Substitutions in a minibinder against Tdi1

The target was the T6SS immunity protein Tdi1 C-terminal domain-containing protein from Erythrobacter.

Target sequence: MSLVEAVNEGWGWTGLTAKRVVAQSPMGHLVVSDADGGFFYVDPDGMAIIALGTEAEAQAHLASDEAKELWSGGALVEEAKRRFGEPPAGSVFTIKPHAMIEGRYEPENLCLMSLVELIRFTGDIAQQIKDLPDGSQIQLKVTD

Starting binder: VTAEKRRLPPLPGSPYFTREIEPYRDADGELRERLVLTASRRESRSAELLEALIDGGGLRRDERGDWVRRATLDRRARRRRR

Here is the predicted structure of the unmutated complex.
């Protein structure tokens, strides 16, 4: 499965129809362009999509100090590289459990994950919770 | 407010979970509802991903023997990254 297909499968419920992945971070943040020439930030940490506007506006966002910090990954990504080396092709760093479900950005929570799987799964969870206000309780169950 | 668990219809294109609304009593004794998302390891297309995203050693057994994690949603949690 391509990364564009993963974005459309996991996040298509937002109305996004991605055509191209323009940029990606070491932790799986994406910038994508849609069929209409709009640019979007796909945030698996925040479980959200943010409209960036035109290509010029997206490039300005990517050049911002905020985006540079995110894309460099800071000390957390440096620690992930120390623990795991450079991620294999198609993999990124993340934490477990996810921050939205009380995961913490600490070195001991770092792991490698397939970028395609991260994008698909966080899009699914984002859809599940889209109408729940902050403070809502959820329960995740795993059966065998 | 009802004290009955109820199954929700599946979301389109959502292969990972079945969905329920379940009553519970909060710390103040008030009856509330929570969303319950259930995945099967045997049927999951991404069992490794499911474990990595929801299992950080915090799963506990419930009274039926299923592994469970409870969480309070906090979309601002990424602010604590720094």
């Amino acid at each position: 499965m391509s990364l564009v297909e993963a974005v459309n499968e996991g996040w298509g419920w937002t109305g996004l129809t991605a055509k191209r992945v323009v940029a990606q971070s070491p932790m799986g943040h994406l910038v994508v362009s849609d069929a209409d020439g709009g640019f979007f930030y796909v945030d698996p940490d925040g479980m959200a999509i943010i409209a960036l506007g035109t290509e010029a506006e997206a490039q300005a966002h990517l050049a911002s100090d905020e985006a540079k910090e995110l894309w460099s990954g800071g000390a957390l990504v440096e620690e992930a590289k120390r623990r795991f080396g450079e991620p294999p092709a198609g993999s990124v760093f993340t934490i477990k459990p996810h921050a939205m479900i009380e995961g913490r950005y600490e070195p001991e929570n770092l792991c490698l994950m397939s970028l395609v799987e991260l994008i698909r799964f966080t899009g699914d969870i984002a859809q599940q919770i889209k109408d729940l206000p902050d403070g809502s309780q959820i329960q995740l169950k795993v059966t065998d | 407010v009802t004290a009955e668990k109820r199954r929700l219809p599946p979301l389109p294109g959502s292969p990972y979970f079945t969905r329920e609304i379940e009553p519970y009593r909060d710390a103040d004794g008030e009856l509330r509802e929570r969303l319950v998302l259930t995945a099967s390891r045997r049927e999951s297309r991404s069992a490794e991903l499911l474990e990595a995203l929801i299992d950080g050693g915090g799963l506990r057994r419930d009274e039926r023997g299923d592994w469970v994690r409870r969480a309070t949603l906090d979309r601002r949690a990424r602010r604590r990254r720094r």

All structures and outcomes here were computed rather than measured.

The first variant made L53->F in the binder's first helix, where leucine lay against target H98, M113 and F121. Relative to the start, the predicted binding outcome was a gain, and this became the template for further substitutions. Phenylalanine kept the backbone hydrogen bond to H98 and traded M113 for target M100, I101 and L140, suggesting that the ring filled this hydrophobic pocket better.

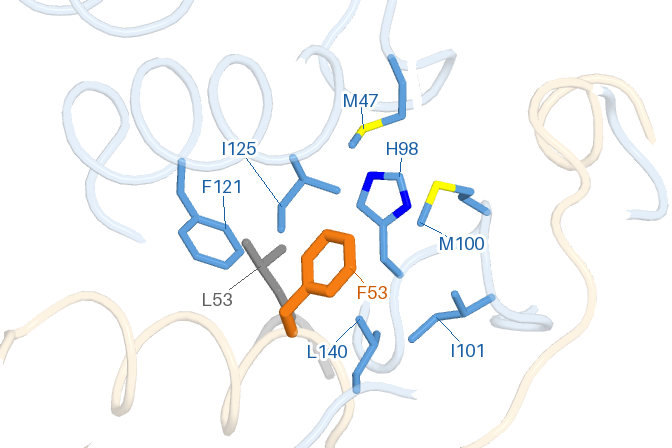
L53->F, with the old side chain gray, the new one orange, and target residues including M100, I101, F121 and L140 blue. In every panel, a dashed line is a polar contact in that particular model; the discussion ignores those that don't recur across predictions.

Next came D55->L and A71->S. The loop aspartate formed a salt bridge with target K96, and the strand alanine sat against target I101 and E102. Predicted affinity was neither gained nor lost, so the template stayed. Serine kept alanine's contacts, while leucine only grazed target P97, so the salt bridge seemed dispensable.

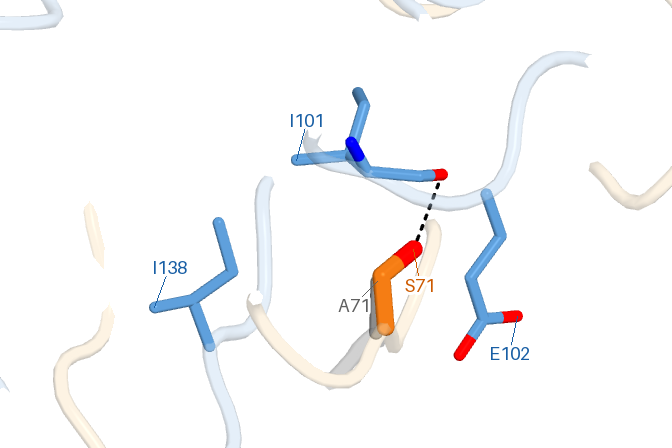
A71->S beside target I101, E102 and I138.

Y16->E was paired with R78->A. The loop tyrosine brushed target R120 and D124, and the arginine, in the second helix, rested on target D45 and Y105. Modelled binding increased, and both were carried forward. Alanine met target A99, while glutamate sat near the like-charged D124. These contacts did not readily explain the gain, and neither substitution was tested alone.

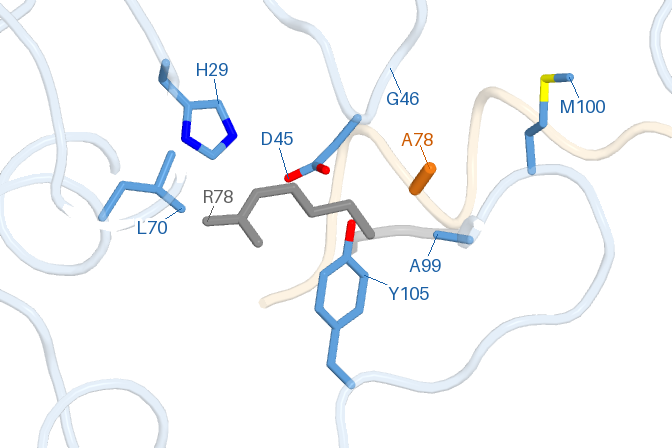
R78->A with target D45, A99 and Y105.

S14->L replaced a loop serine that hydrogen-bonded to target D124 and Q128. Against the template, the computed outcome was a loss, and serine stayed. Leucine made only glancing contact with target F121 and D124, probably poor compensation for the hydroxyl's bonds.

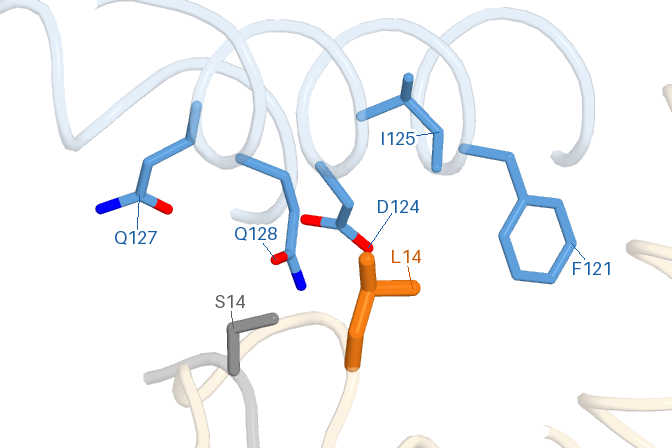
S14->L near target F121, D124 and Q128.

R41->Q changed a loop arginine that lay on target V142, bonded to the T143 backbone and formed a salt bridge with D144. Much predicted affinity was lost, and the variant was dropped. Glutamine preserved everything but the bridge, which pointed to the charge pair as important, although contacts elsewhere also changed.

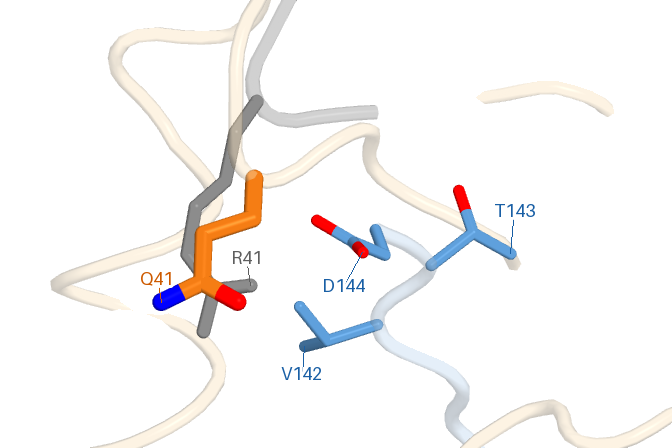
R41->Q with target V142, T143 and D144.

R69->D reversed a charge in the binder's fifth strand, where arginine touched target P97 and I101 and paired with the L140 backbone. Expected binding decreased sharply, so the template stood. The binder shifted, and aspartate found no lasting partner. Being short and a poor strand former, it may have undermined both the packing and the backbone pairing.

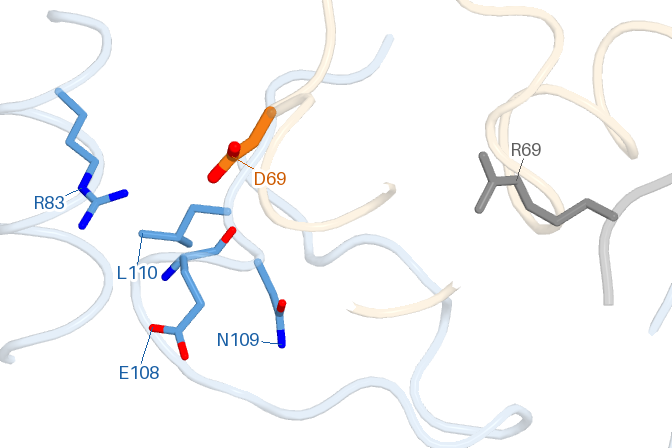
R69->D, with the old binder laid onto the new pose, near target R83, E108, N109 and L110.

W67->L, in the same strand, came with R76->S in the second helix. Both old residues bonded through their backbones, tryptophan to target V142 and arginine to target D134. The predicted outcome was a gain over the template, which this variant replaced. Leucine kept its bond and also nestled against V142, while serine hardly reached D134. A better fit at V142 was plausible, but the credit belonged to the pair.

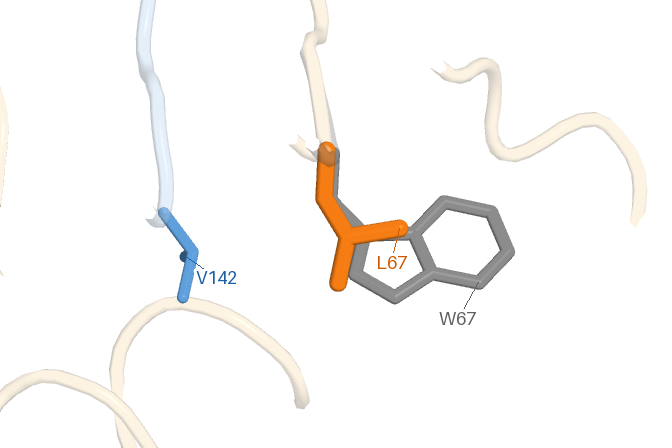
W67->L beside target V142.

F17->Y and R81->D altered two loops. Phenylalanine contacted target F121, D124, I125 and Q128, and arginine leaned on target Y105. Computed affinity was essentially unchanged, and neither was kept. Tyrosine held all those neighbours except F121, and aspartate skimmed Y105. Retaining an aromatic ring probably made the change at 17 tolerable.

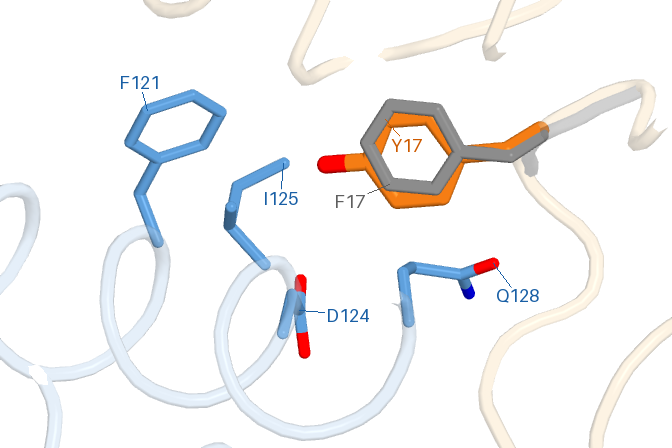
F17->Y among target F121, D124, I125 and Q128.

R34->A and A39->Y both fell in the binder's third strand. Arginine hydrogen-bonded to target Q137, and alanine paired with the backbone of target K141 and T143. Predicted binding decreased, and the pair was set aside. Tyrosine kept the pairing and reached target F121, while A34 touched Q137 without the hydrogen bond. Either that missing bond or the added bulk could have been responsible.

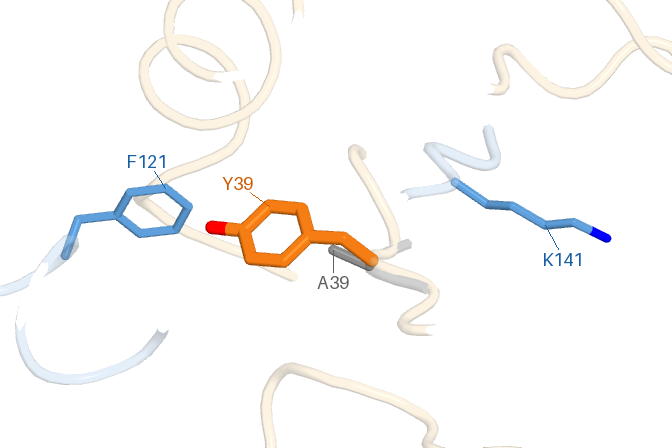
A39->Y with target F121 and K141.

T38->I was combined with R75->K. The strand threonine touched target K141 and T143. The helical arginine lay against target M47, M100 and I129, bonded to the I129 and L132 backbones, and formed a salt bridge with D134. The modelled outcome was a wash, leaving the template in place. Isoleucine retained K141, and lysine still reached I129, L132 and D134 without the bridge, so arginine's fuller network appeared unnecessary.

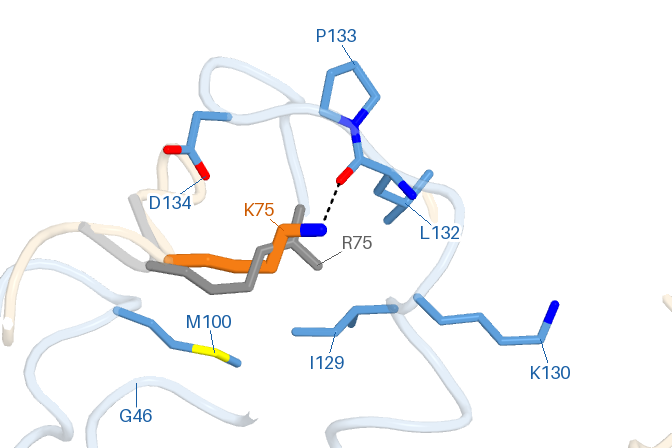
R75->K near target M100, I129, L132 and D134.

Another variant carried L50->V and D66->M. The first-helix leucine sat among target F121, L140 and V142, while the strand aspartate paired with the charge of target K141 and touched T143. Predicted affinity was lost, and the template was retained. Valine fell short of L140, and methionine kept only T143. Looser packing, the missing salt bridge or both probably accounted for it.

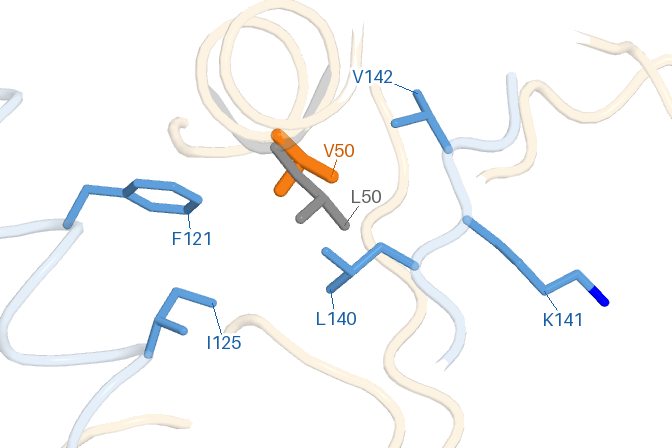
L50->V among target F121, L140 and V142.

E51->Y and D74->F exchanged two acids for aromatics. The helical glutamate grazed target V142, and the loop aspartate made a backbone bond to target M100 near the like-charged D134. Computed binding showed no real change, and neither was adopted. Tyrosine stayed marginal and phenylalanine kept the backbone bond, suggesting that neither side chain contributed much.

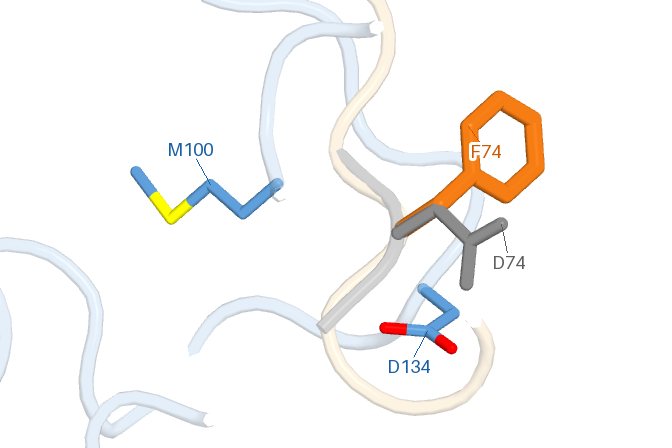
D74->F with target M100 and D134.

L37->Q and T38->D changed neighbours in the third strand. Leucine contacted target Q128 and L140 and paired with the Q139 and K141 backbones, while threonine touched K141 and T143. Compared with the template, the predicted outcome was a large loss, and both were discarded. The binder moved, leaving glutamine with faint contacts and aspartate with nothing steady. Since position 38 had tolerated isoleucine, losing the hydrophobic leucine was a likely cause, though aspartate could also have disrupted the strand.

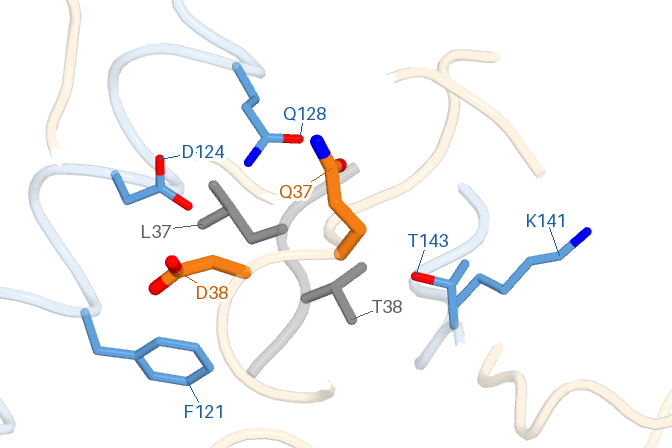
L37->Q and T38->D, with the old binder laid onto the new pose, near target Q128, K141 and T143.

R45->A and L49->F lay in the first helix, where arginine sat near the like-charged target R120 and leucine met target E117 and F121. Expected affinity neither rose nor fell appreciably, so the template stayed. Alanine made no stable contact, and phenylalanine had the same partners as leucine, apparently finding nothing more to fill.

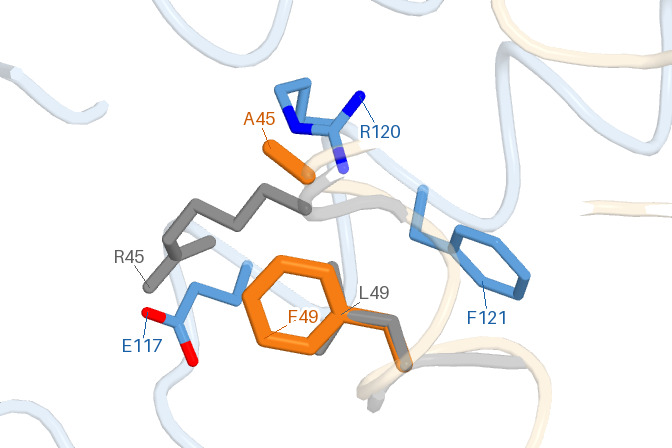
R45->A and L49->F with target E117, R120 and F121.

F53->L and L67->W restored two starting residues. Phenylalanine occupied the pocket of target H98, M100, I101, F121, I125 and L140, and leucine rested against target V142. Modelled binding decreased, and the reversions were dropped. Both backbone bonds survived, but the L53 side chain met only target M113 and F121, and tryptophan gave up the V142 packing. This agreed with the earlier preference for F53 without isolating position 67.

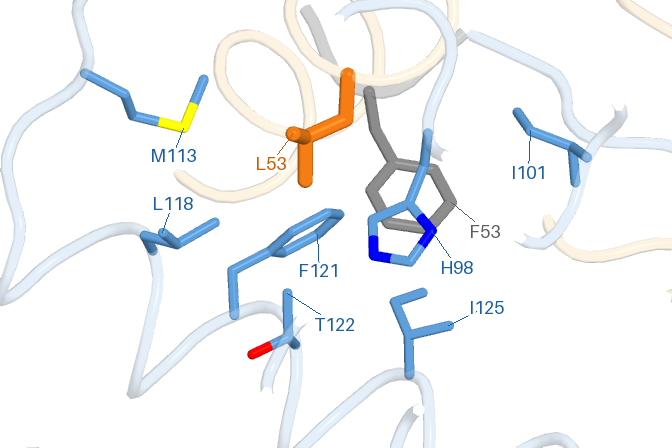
F53->L among target H98, I101, M113, F121 and I125.

R19->L came with S76->N. The arginine, in the second strand, hydrogen-bonded to target Q128, while serine lightly touched target D134. The computed outcome was a loss against the template, which was kept. Asparagine remained peripheral. Leucine touched Q128 without bonding, and binder S14 lost its bonds to target D124 and Q128, so damage to this polar network seemed the likelier cause.

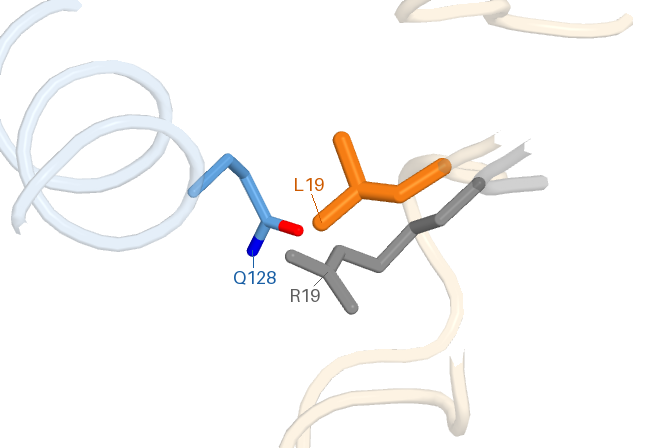
R19->L beside target Q128.

F17->S and R19->E replaced the ring lying across target F121, D124, I125 and Q128 and the arginine bonded to Q128. Predicted affinity fell steeply, and neither was retained. Serine had no persistent contact, glutamate touched Q128 without a hydrogen bond, and binder S14 and L37 also lost their hold on Q128. Removing the ring and the polar bond together probably loosened this whole patch.

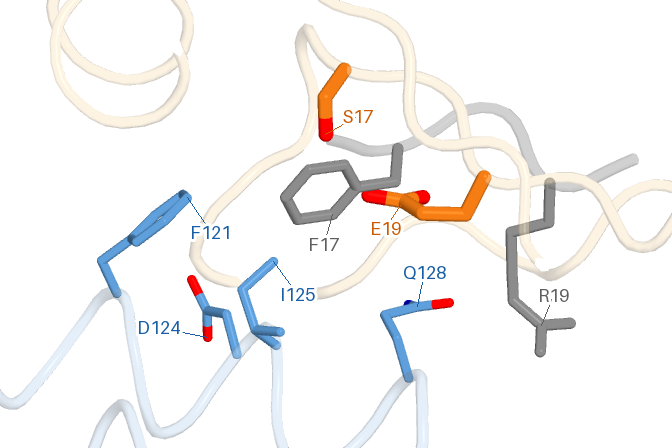
F17->S and R19->E with target F121, D124, I125 and Q128.

The best design overall carried Y16->E, L53->F, W67->L, R76->S and R78->A, and its predicted binding was far better than that of the start.

Final binder: VTAEKRRLPPLPGSPEFTREIEPYRDADGELRERLVLTASRRESRSAELLEAFIDGGGLRRDERGDLVRRATLDRSAARRRR

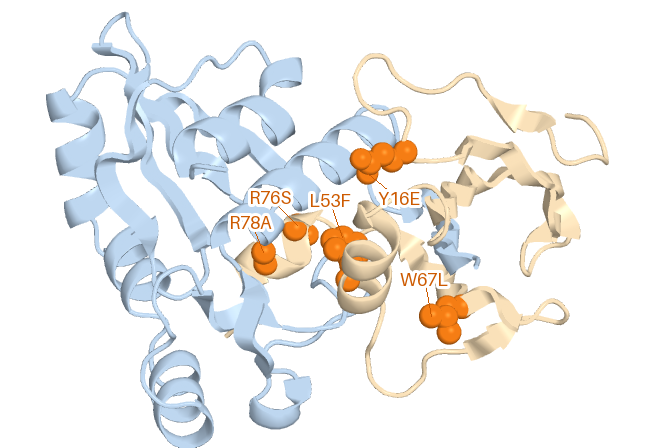
The final complex, with the target pale blue, the binder pale orange and side chains that differ from the start as orange spheres.

The predictions favored a binder whose third and fifth strands paired with the target's backbone from Q137 to T143, with leucine at 37 and arginine at 69. They also favored a well-filled hydrophobic surface around target F121, I125 and L140. Phenylalanine at binder position 53 had the clearest support, while an aromatic ring at 17 and leucines at 50 and 67 were supported only by paired substitutions. The preferred polar groups were a positive charge at 41 for target D144, serine at 14 for target D124 and Q128, and probably arginine at 19 for Q128.

Binder positions 49, 51, 55, 71, 74, 75 and 81 tolerated the substitutions tried. The predictions argued against aspartate at 69, glutamine and aspartate together at 37 and 38, and losing the side-chain bonds at 14 and 41. Less certainly, they disfavored shrinking 17 or 50, adding bulk at 39, and removing the bonds from binder R34 and D66 to target Q137 and K141.